# Reviewing antibody substitutions against a Salinimonas Hpt domain

A loop methionine stood out at the binding site of this Hpt domain-containing protein from Salinimonas, held between the heavy chain (HC) and light chain (LC) of the starting antibody Fv. All structures and binding outcomes here came from computational prediction, and none was measured.

Target sequence: MSDTPITFNREGALQRLMNNETLLNRILEIFFGQAETRLSDIRQDIQQGRYSDAQATTHGLKGSAGEVGAERLHRCLGDLEKALKENSAQAEELYKVAVVEYQQFSQQAR

Starting Fv: VH: EVQLQQSGTVLARPGASVKMSCEASGYTFTSFIIHWVKQRPGQGLEWIGAISPGNGLTSYIQKFKGKAKLTAVTSTTSVYMELSSLTNEDSAVYYCTLFDDYPFEDYWGQGTLVTVSA VL: EIVLTQSPVTLSVTPGDSVSLSCRASRDIEYYLHWFQQTSHESPRLLIKYADTLQSGIPSRFSGSGSGTDFTLSINSVETEDFGMYFCQQSVEYPYTFGGGTKLEIK

Computed backbone of the complex, before any changes:
Amino acid sequence: MSDTPITFNREGALQRLMNNETLLNRILEIFFGQAETRLSDIRQDIQQGRYSDAQATTHGLKGSAGEVGAERLHRCLGDLEKALKENSAQAEELYKVAVVEYQQFSQQAR
Amino acid sequence: EVQLQQSGTVLARPGASVKMSCEASGYTFTSFIIHWVKQRPGQGLEWIGAISPGNGLTSYIQKFKGKAKLTAVTSTTSVYMELSSLTNEDSAVYYCTLFDDYPFEDYWGQGTLVTVSA
Amino acid sequence: EIVLTQSPVTLSVTPGDSVSLSCRASRDIEYYLHWFQQTSHESPRLLIKYADTLQSGIPSRFSGSGSGTDFTLSINSVETEDFGMYFCQQSVEYPYTFGGGTKLEIK
Repeated sequence: MSDTPITFNREGALQRLMNNETLLNRILEIFFGQAETRLSDIRQDIQQGRYSDAQATTHGLKGSAGEVGAERLHRCLGDLEKALKENSAQAEELYKVAVVEYQQFSQQAR
Repeated sequence: EVQLQQSGTVLARPGASVKMSCEASGYTFTSFIIHWVKQRPGQGLEWIGAISPGNGLTSYIQKFKGKAKLTAVTSTTSVYMELSSLTNEDSAVYYCTLFDDYPFEDYWGQGTLVTVSA
Repeated sequence: EIVLTQSPVTLSVTPGDSVSLSCRASRDIEYYLHWFQQTSHESPRLLIKYADTLQSGIPSRFSGSGSGTDFTLSINSVETEDFGMYFCQQSVEYPYTFGGGTKLEIK
């Protein structure tokens, strides 16, 4: 892999928005307004064995993370989604990693 | 509901200029980037450029610098593209679009057909 | 400018076949690669965003994979409505660029 994902690629996200800082801030507000609920839903679905439902929510959150430049979180959510598709016991550990990466992203982007 | 409504078909002669419009509705006009894409008959898609109505900044691919000019008018929530010094190579459908925008949807105008003939 | 090279240019198949379409980038674009479909006469529409994320409303027979410079769009069991053009597009930096397209046609 020639690229190394970082917690928040702010410069990349801003450049993709043509340096519109107001737009970036609005997109981040929408992301944060939804992300914690989605993470909670994923956890509940994993705990209840509803891996298909958890996978669907993870898929949506992964897309959101990609758009805001949360590169490490995006990668972790991809790994979690794969584990959920495969009904892997690793899903619980990968969920914990995703929460850590979300918190790191939140500290840098808020 | 987000909609992009483009202006109608243009018949033009070589050397002329054309200005086409893309009227946006169903979202906050200054919150998104509008992109323009060219497609000649039976050909692929070419990205022309983009405009951020919120700050007025534009970006163009090198091929279209000096050829295309993007402007935005907030009061009518419209973006315009002017193509200058038309040639037969400019005969194409031109789309305005929102893609990679939050919340994860793409929206395309219906396209504006430009025909340049001697 | 980042060049995206799609192959094959044309792919002739019968409904029910499974296919893979390739997109290669001239530089590492991480996961900022998207796939669009354009059937017969309409505006393109997004199928896959960020290399492997299926857009809402797109049938699950479509999937994407890859990262860096090599990307694949897969269609499991092609249906008659799938024939048309497929384009990849990068959004890692301006200017955005499209691949040359792959035509999926009935044989």

Numbering is sequential along each chain. Binder residues carry an HC or LC label, and unlabelled residues belong to the target. A script chose each candidate's substitutions and applied them to the parent, the best design up to then.

## HC Y to G at position 102, LC Y to G at position 31

HC Y102 in CDR-H3 lay against I27, I30, F31, S64 and E67 and hydrogen-bonded to Q34. LC Y31 in CDR-L1 touched G66, E71 and H74.

No effect on affinity was expected, and the parent stayed. The glycines gave up nearly all those contacts, but HC D100 reached L23, HC D101 paired with R16 and HC P103 met I30, which may have compensated.

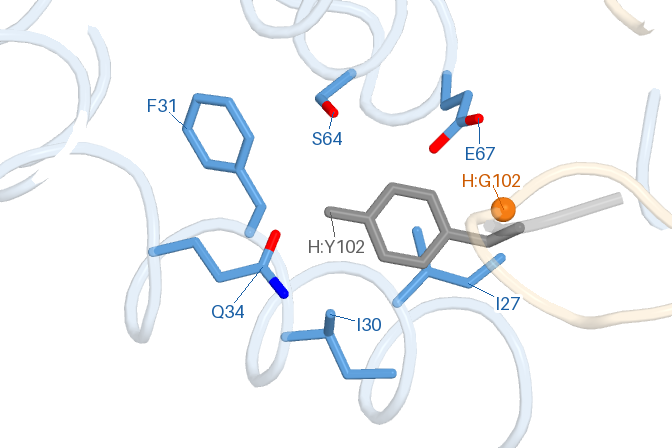
HC Y to G at position 102, with the old side chain gray, the new residue orange and target residues, including I27, I30 and F31, blue. Only one of the repeated predictions is pictured each time, with dashes for its possible hydrogen bonds; some don't hold up in repeat predictions, and the text doesn't count them.

## LC D to Q at position 52, LC V to D at position 92

LC D52 in CDR-L2 formed a salt bridge with K62, and LC V92 in CDR-L3 grazed R16.

With both substitutions in place, predicted affinity held and the parent was kept. LC Q52 touched H59 instead, while LC D92 remained marginal. A new salt bridge from HC D100 to R26 possibly offset the lost one.

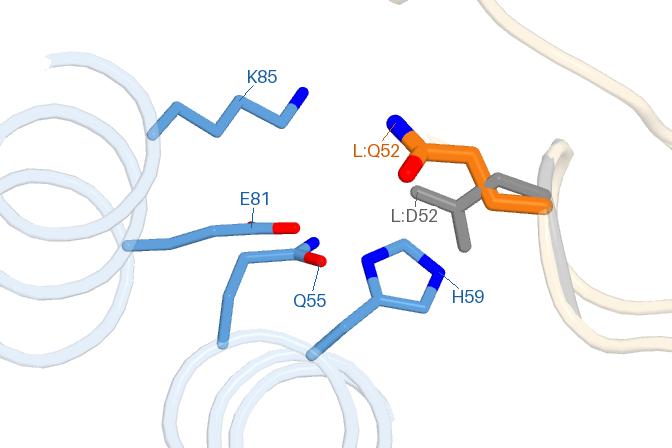
LC D to Q at position 52 near H59, with the parent overlaid on the new pose.

## LC Y to E at position 32, LC D to F at position 52

LC Y32 in CDR-L1 rested on R16 and hydrogen-bonded to E71, while LC D52 paired with K62.

The computed call on binding was neutral, so neither was retained. LC E32 had no stable partner, LC F52 met H59, and LC Y50 gained a hydrogen bond to E67. The pose also shifted, which may have masked the cost of removing the tyrosine.

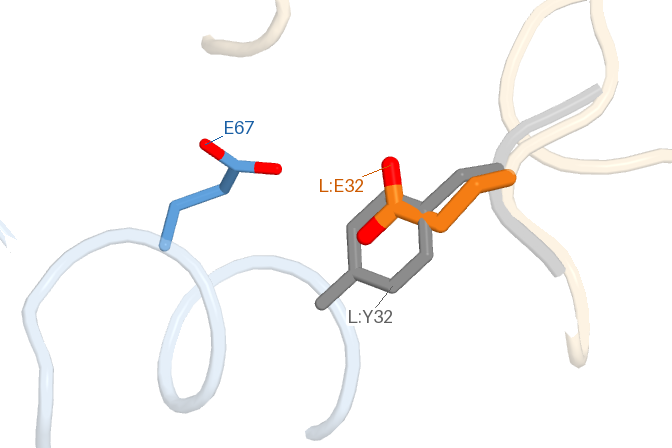
LC Y to E at position 32 with E67, the parent overlaid on the new pose.

## HC Y to R at position 102, LC Y to F at position 31

HC Y102 covered the hydrophobic patch of I27, I30 and F31, and LC Y31 lay against G66, E71 and H74.

Following these substitutions, predicted binding was sharply reduced, and both were dropped. The complex could not be modelled reliably. Burying a charge in that patch was a plausible cause, although the arginine was never tested alone.

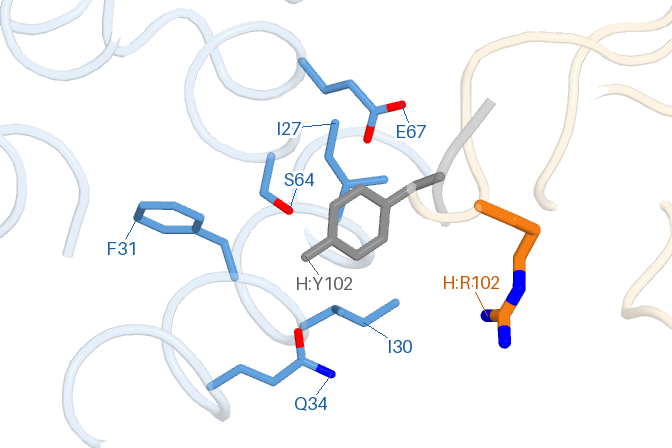
HC Y to R at position 102, with I27, I30 and F31.

## HC L to T at position 57, LC E to L at position 30

HC L57 in CDR-H2 brushed M18 and N19. LC E30 in CDR-L1 sat near E71, another negative charge.

Given this pair, the Fv was predicted to bind better, and it became the parent. HC T57 settled against M18, and LC L30 against D3, P5 and E71. Relief of charge repulsion, closer packing at the methionine, or both could have been responsible.

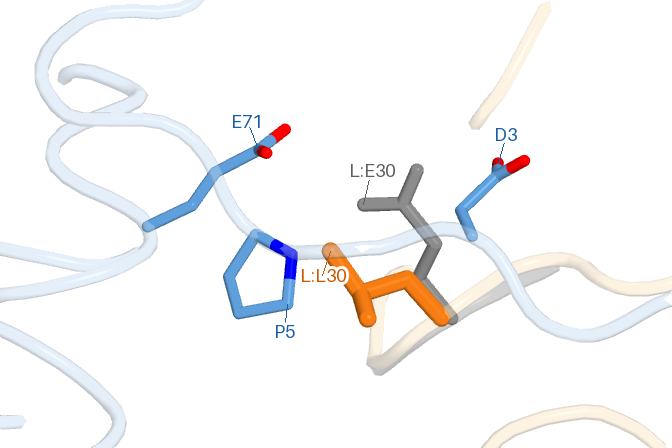
LC E to L at position 30, with D3, P5 and E71.

## HC D to Y at position 101

HC D101 in CDR-H3 had no lasting contact with the target.

I read the prediction as a gain for binding, and the substitution was carried forward. HC Y101 reached R16, L17 and I27. Its ring probably covered nonpolar surface that the short, charged aspartate could not use.

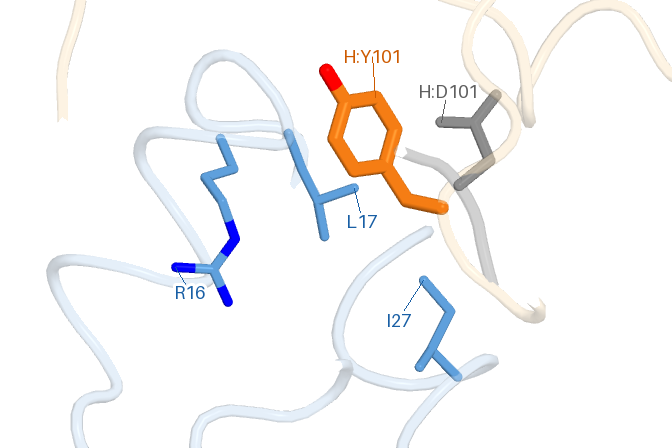
HC D to Y at position 101, with R16, L17 and I27.

## HC Y to W at position 102

In this parent, HC Y102 touched I27, I30, F31, E67 and V68, as well as S64, its hydrogen-bond partner.

The expected effect on affinity was detrimental, so the parent stood. HC W102 kept only I27, I30 and E67, and HC Y101 lost R16 and L17. The larger ring seemed to fit poorly and disturb its neighbour.

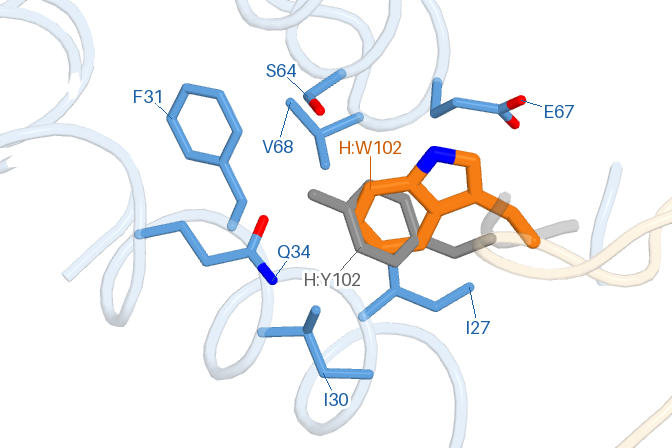
HC Y to W at position 102, with I27, I30, F31 and E67.

## HC S to Y at position 59

HC S59 in CDR-H2 made only glancing contact with M18.

When tyrosine went in, predicted affinity fell, and the candidate was set aside. HC Y59 engaged M18 no better, while HC A50 lost M18 and HC Y101 lost R16. The added bulk may have unsettled nearby packing.

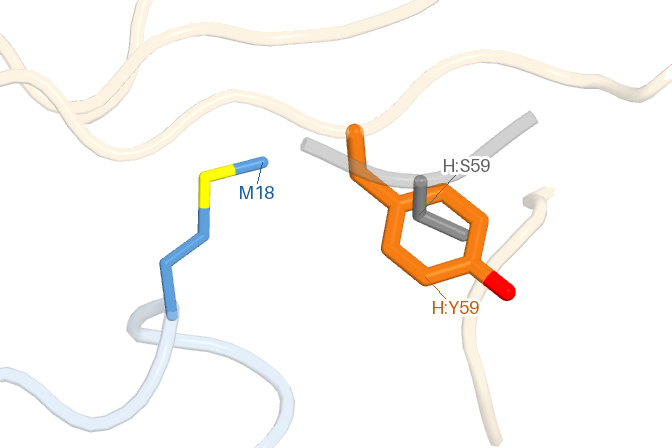
HC S to Y at position 59, with M18.

## HC S to V at position 59, LC Y to N at position 32

HC S59 skimmed M18, while LC Y32 lay against R16 and E71 and hydrogen-bonded to the latter.

The computed call was strongly unfavorable, leaving the parent in place. HC V59 gained a hold on M18, but LC N32 only grazed R16, which HC Y101 also lost. Removing the tyrosine's ring and hydroxyl looked the likelier cost, though the pair left that unresolved.

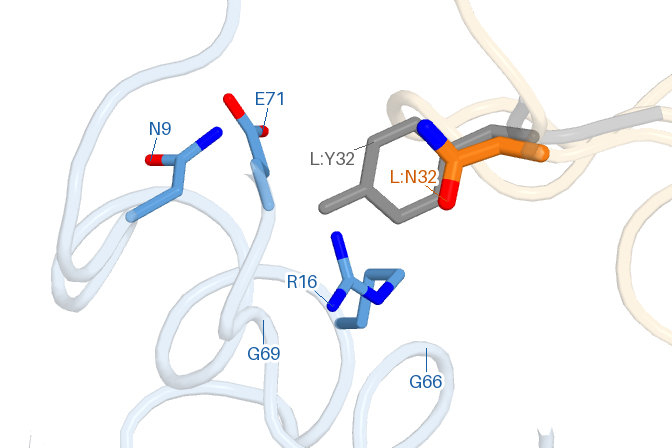
LC Y to N at position 32, with R16 and E71.

## LC D to E at position 28, LC D to Y at position 52

LC D28 in CDR-L1 touched D3 and hydrogen-bonded to its backbone despite their like charges. LC D52 paired with K62.

After these substitutions, modelled binding was greatly reduced, and neither was kept. LC E28 still touched D3 without the hydrogen bond, and LC Y52 traded the salt bridge for contact with K62 and H74. LC L30 also lost P5. Earlier candidates had tolerated losing that bridge, so it was unlikely to be the whole explanation.

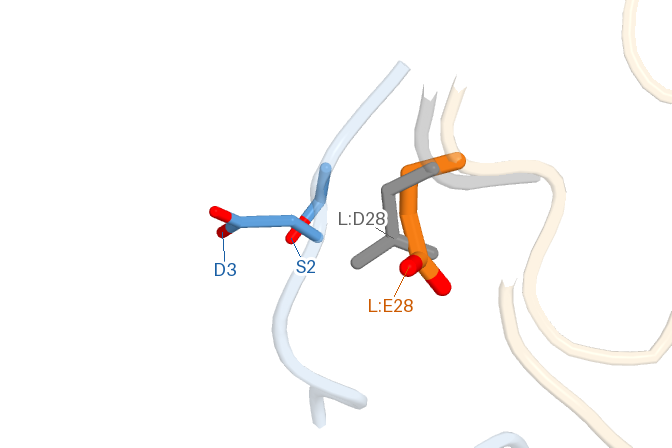
LC D to E at position 28, with S2 and D3.

## HC T to V at position 58, HC F to D at position 104

HC T58 in CDR-H2 brushed M18. HC F104 in CDR-H3 leaned on E67 and hydrogen-bonded to it through its own backbone.

With this pair, the Fv was expected to bind far worse, and the parent stayed. HC V58 remained peripheral, while HC D104 lost touch with the target. Repulsion between the new carboxylate and E67 may have contributed.

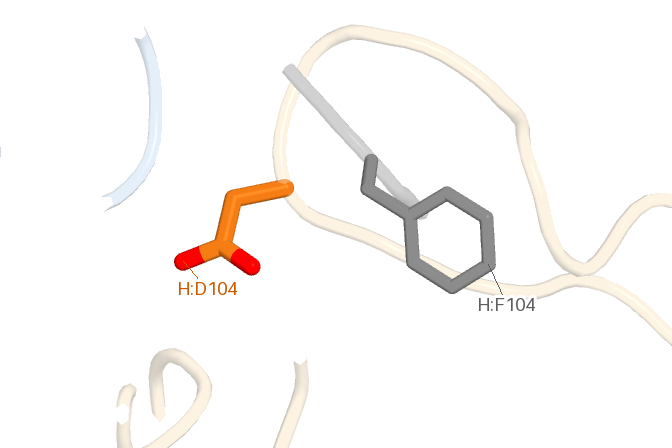
HC F to D at position 104, with the parent overlaid on the new pose and no target residue close enough to draw.

## HC S to Y at position 31, LC Y to T at position 32

HC S31 in CDR-H1 lightly touched L23 in this parent, and LC Y32 engaged R16 and E71.

As I saw it, the prediction was a large loss for binding, and both were discarded. No dependable pose emerged, so contacts could not explain the result or separate the substitutions.

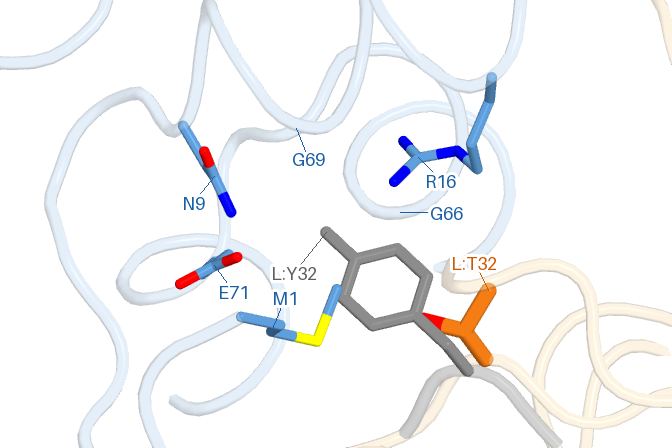
LC Y to T at position 32, with R16 and E71.

## HC G to F at position 54, HC Y to L at position 102

HC G54 in CDR-H2 had no consistent partner, while HC Y102 occupied the hydrophobic patch and hydrogen-bonded to S64.

The predicted effect on affinity was beneficial, making this the parent. HC F54 reached N20. HC L102 kept the tyrosine's packing partners, lost the S64 hydrogen bond and formed one from its backbone to E67, while HC Y101 added L23. The patch apparently did not require an aromatic ring, though either substitution could have supplied the gain.

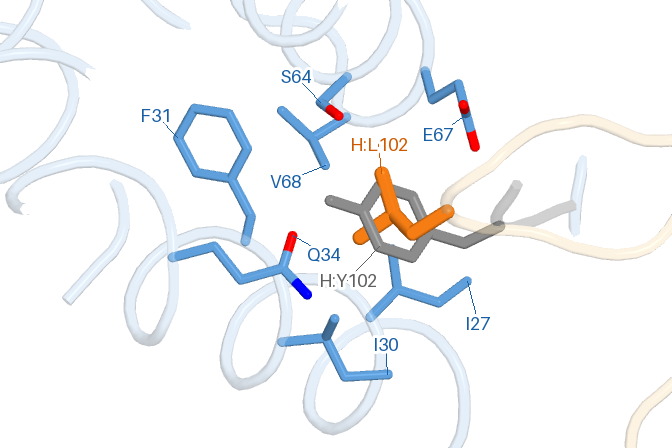
HC Y to L at position 102, with I27, I30, F31 and E67.

## LC Y to F at position 50, LC V to D at position 92

LC Y50 in CDR-L2 rested on G66 and E67, and LC V92 now made no regular contact.

With these in the binder, predicted affinity rose, and both were carried forward. LC F50 kept the same partners, suggesting that the hydroxyl was dispensable, and LC D92 hydrogen-bonded to the M1 backbone. HC Y101 gained E67 and LC T53 gained K62. The same aspartate had appeared in a neutral pair earlier, so its share remained uncertain.

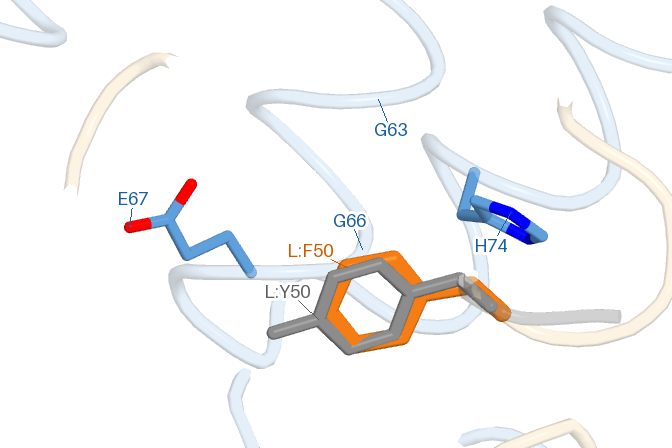
LC Y to F at position 50, with G66 and E67.

## LC Y to R at position 32

LC Y32 still spanned R16 and E71, hydrogen-bonding to the glutamate.

The computed call on binding was unfavorable, and tyrosine stayed. LC R32 formed a salt bridge with E71 but brought its positive charge against R16. That repulsion and the missing ring probably outweighed the new bridge.

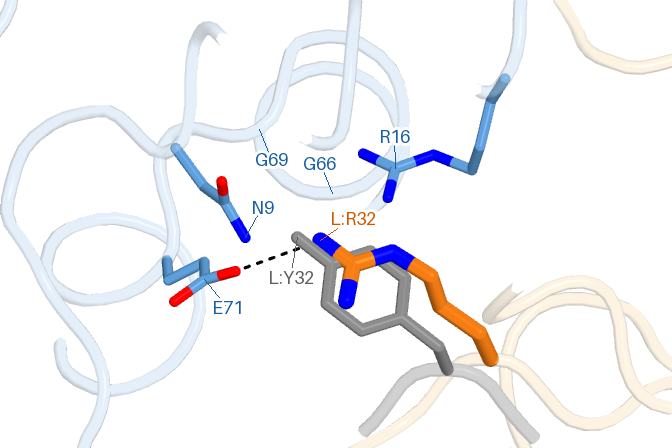
LC Y to R at position 32, with R16 and E71.

## HC L to A at position 102, LC Y to K at position 94

HC L102 filled the hydrophobic patch. LC Y94 in CDR-L3 lay against R16 and M18 and hydrogen-bonded to the R16 backbone.

Following this pair, predicted binding was much weaker, and the parent was retained. HC A102 disengaged, HC Y101 lost L17, I27 and E67, and LC K94 held only a hydrogen bond to the Q15 backbone. Both substitutions removed nonpolar packing, so both may have mattered.

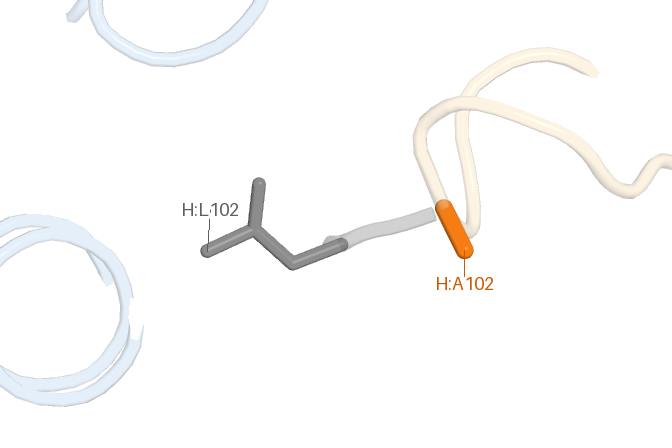
HC L to A at position 102, with the parent overlaid on the new pose and no target residue close enough to draw.

## HC I to L at position 33, LC Y to W at position 96

HC I33 in CDR-H1 contacted L17 and M18, while LC Y96 in CDR-L3 grazed R16.

Given these substitutions, the Fv was predicted to bind far worse, and neither survived. HC L33 kept the same partners and LC W96 found none. HC Y101 lost E67 and LC T53 lost K62, but these modest changes did not explain so large a drop.

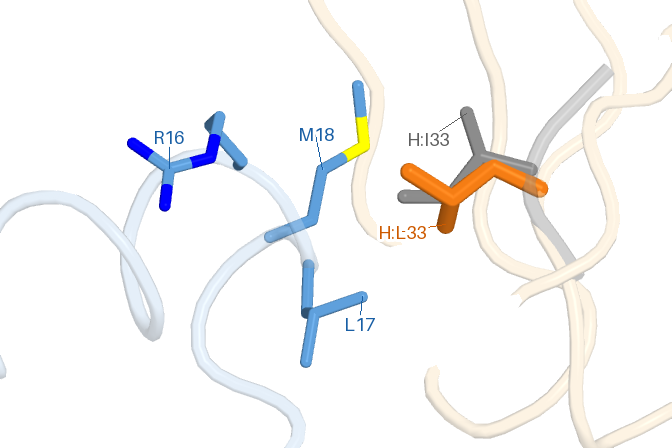
HC I to L at position 33, with R16, L17 and M18.

## HC T to I at positions 57 and 58

HC T57 sat against M18, which HC T58 only brushed.

I took the prediction as a non-event for binding, and the parent stood. HC I57 touched M18 and N19, HC I58 stayed marginal, and HC Y101 lost E67. Extra hydrophobicity at this edge seemed to bring little.

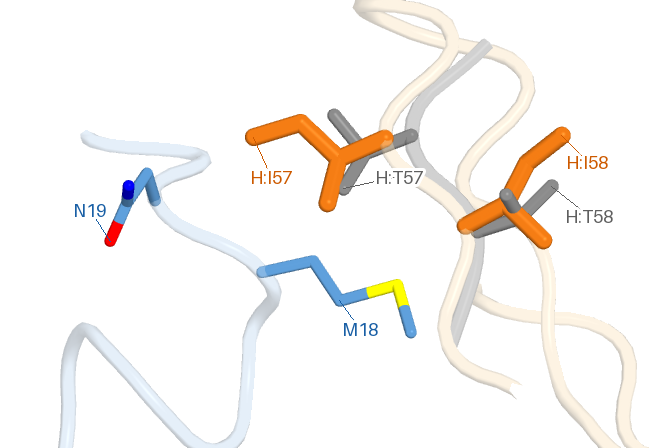
HC T to I at positions 57 and 58, with M18 and N19.

## The resulting design and what the predictions favored

The best design carried HC F54, HC T57, HC Y101, HC L102, LC L30, LC F50 and LC D92. It was predicted to bind far better than the starting Fv, with a confidently modelled interface.

Final Fv: VH: EVQLQQSGTVLARPGASVKMSCEASGYTFTSFIIHWVKQRPGQGLEWIGAISPFNGTTSYIQKFKGKAKLTAVTSTTSVYMELSSLTNEDSAVYYCTLFDYLPFEDYWGQGTLVTVSA VL: EIVLTQSPVTLSVTPGDSVSLSCRASRDILYYLHWFQQTSHESPRLLIKFADTLQSGIPSRFSGSGSGTDFTLSINSVETEDFGMYFCQQSDEYPYTFGGGTKLEIK

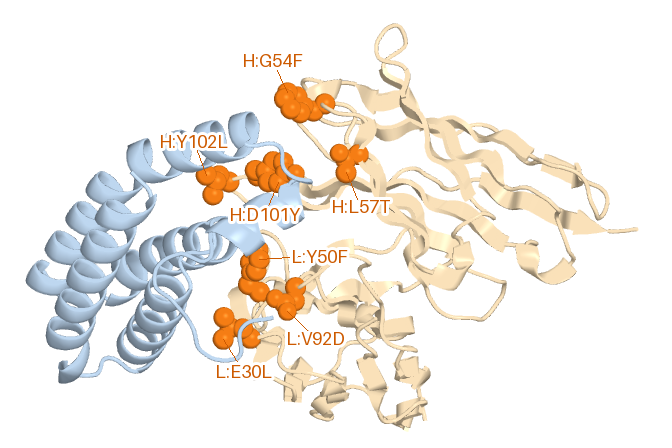
The whole final complex, with the target pale blue, the binder pale orange and side chains that differ from the start as orange spheres.

The predictions favored uncharged CDR-H3 side chains over the target's hydrophobic surface. Tyrosine at HC 101, covering L17, L23 and I27, was the only gain isolated by a single substitution. At HC 102, leucine or tyrosine suited I27, I30 and F31, while tryptophan did worse. Arginine and alanine there belonged to strongly unfavorable pairs, although a glycine pair was tolerated as neighbouring residues found new contacts.

Around M18, the favored design combined packing from HC I33, HC T57 and LC Y94 with a hydrogen bond from HC N55, and placed HC F54 against N20. Near E67 it used the rings of HC F104 and LC F50. Beside E71 it had nonpolar LC L30 and LC Y32, whose replacement was tolerated only with a shifted pose. LC D52 and LC D92 supplied polar links to K62 and the M1 backbone.

The predictions argued against a bulky ring at HC 59 and a positive charge at LC 32 beside R16. Less directly, since the evidence came from pairs, they also favored keeping acidic side chains out of HC 104 and LC 30, which faced the target's E67 and E71.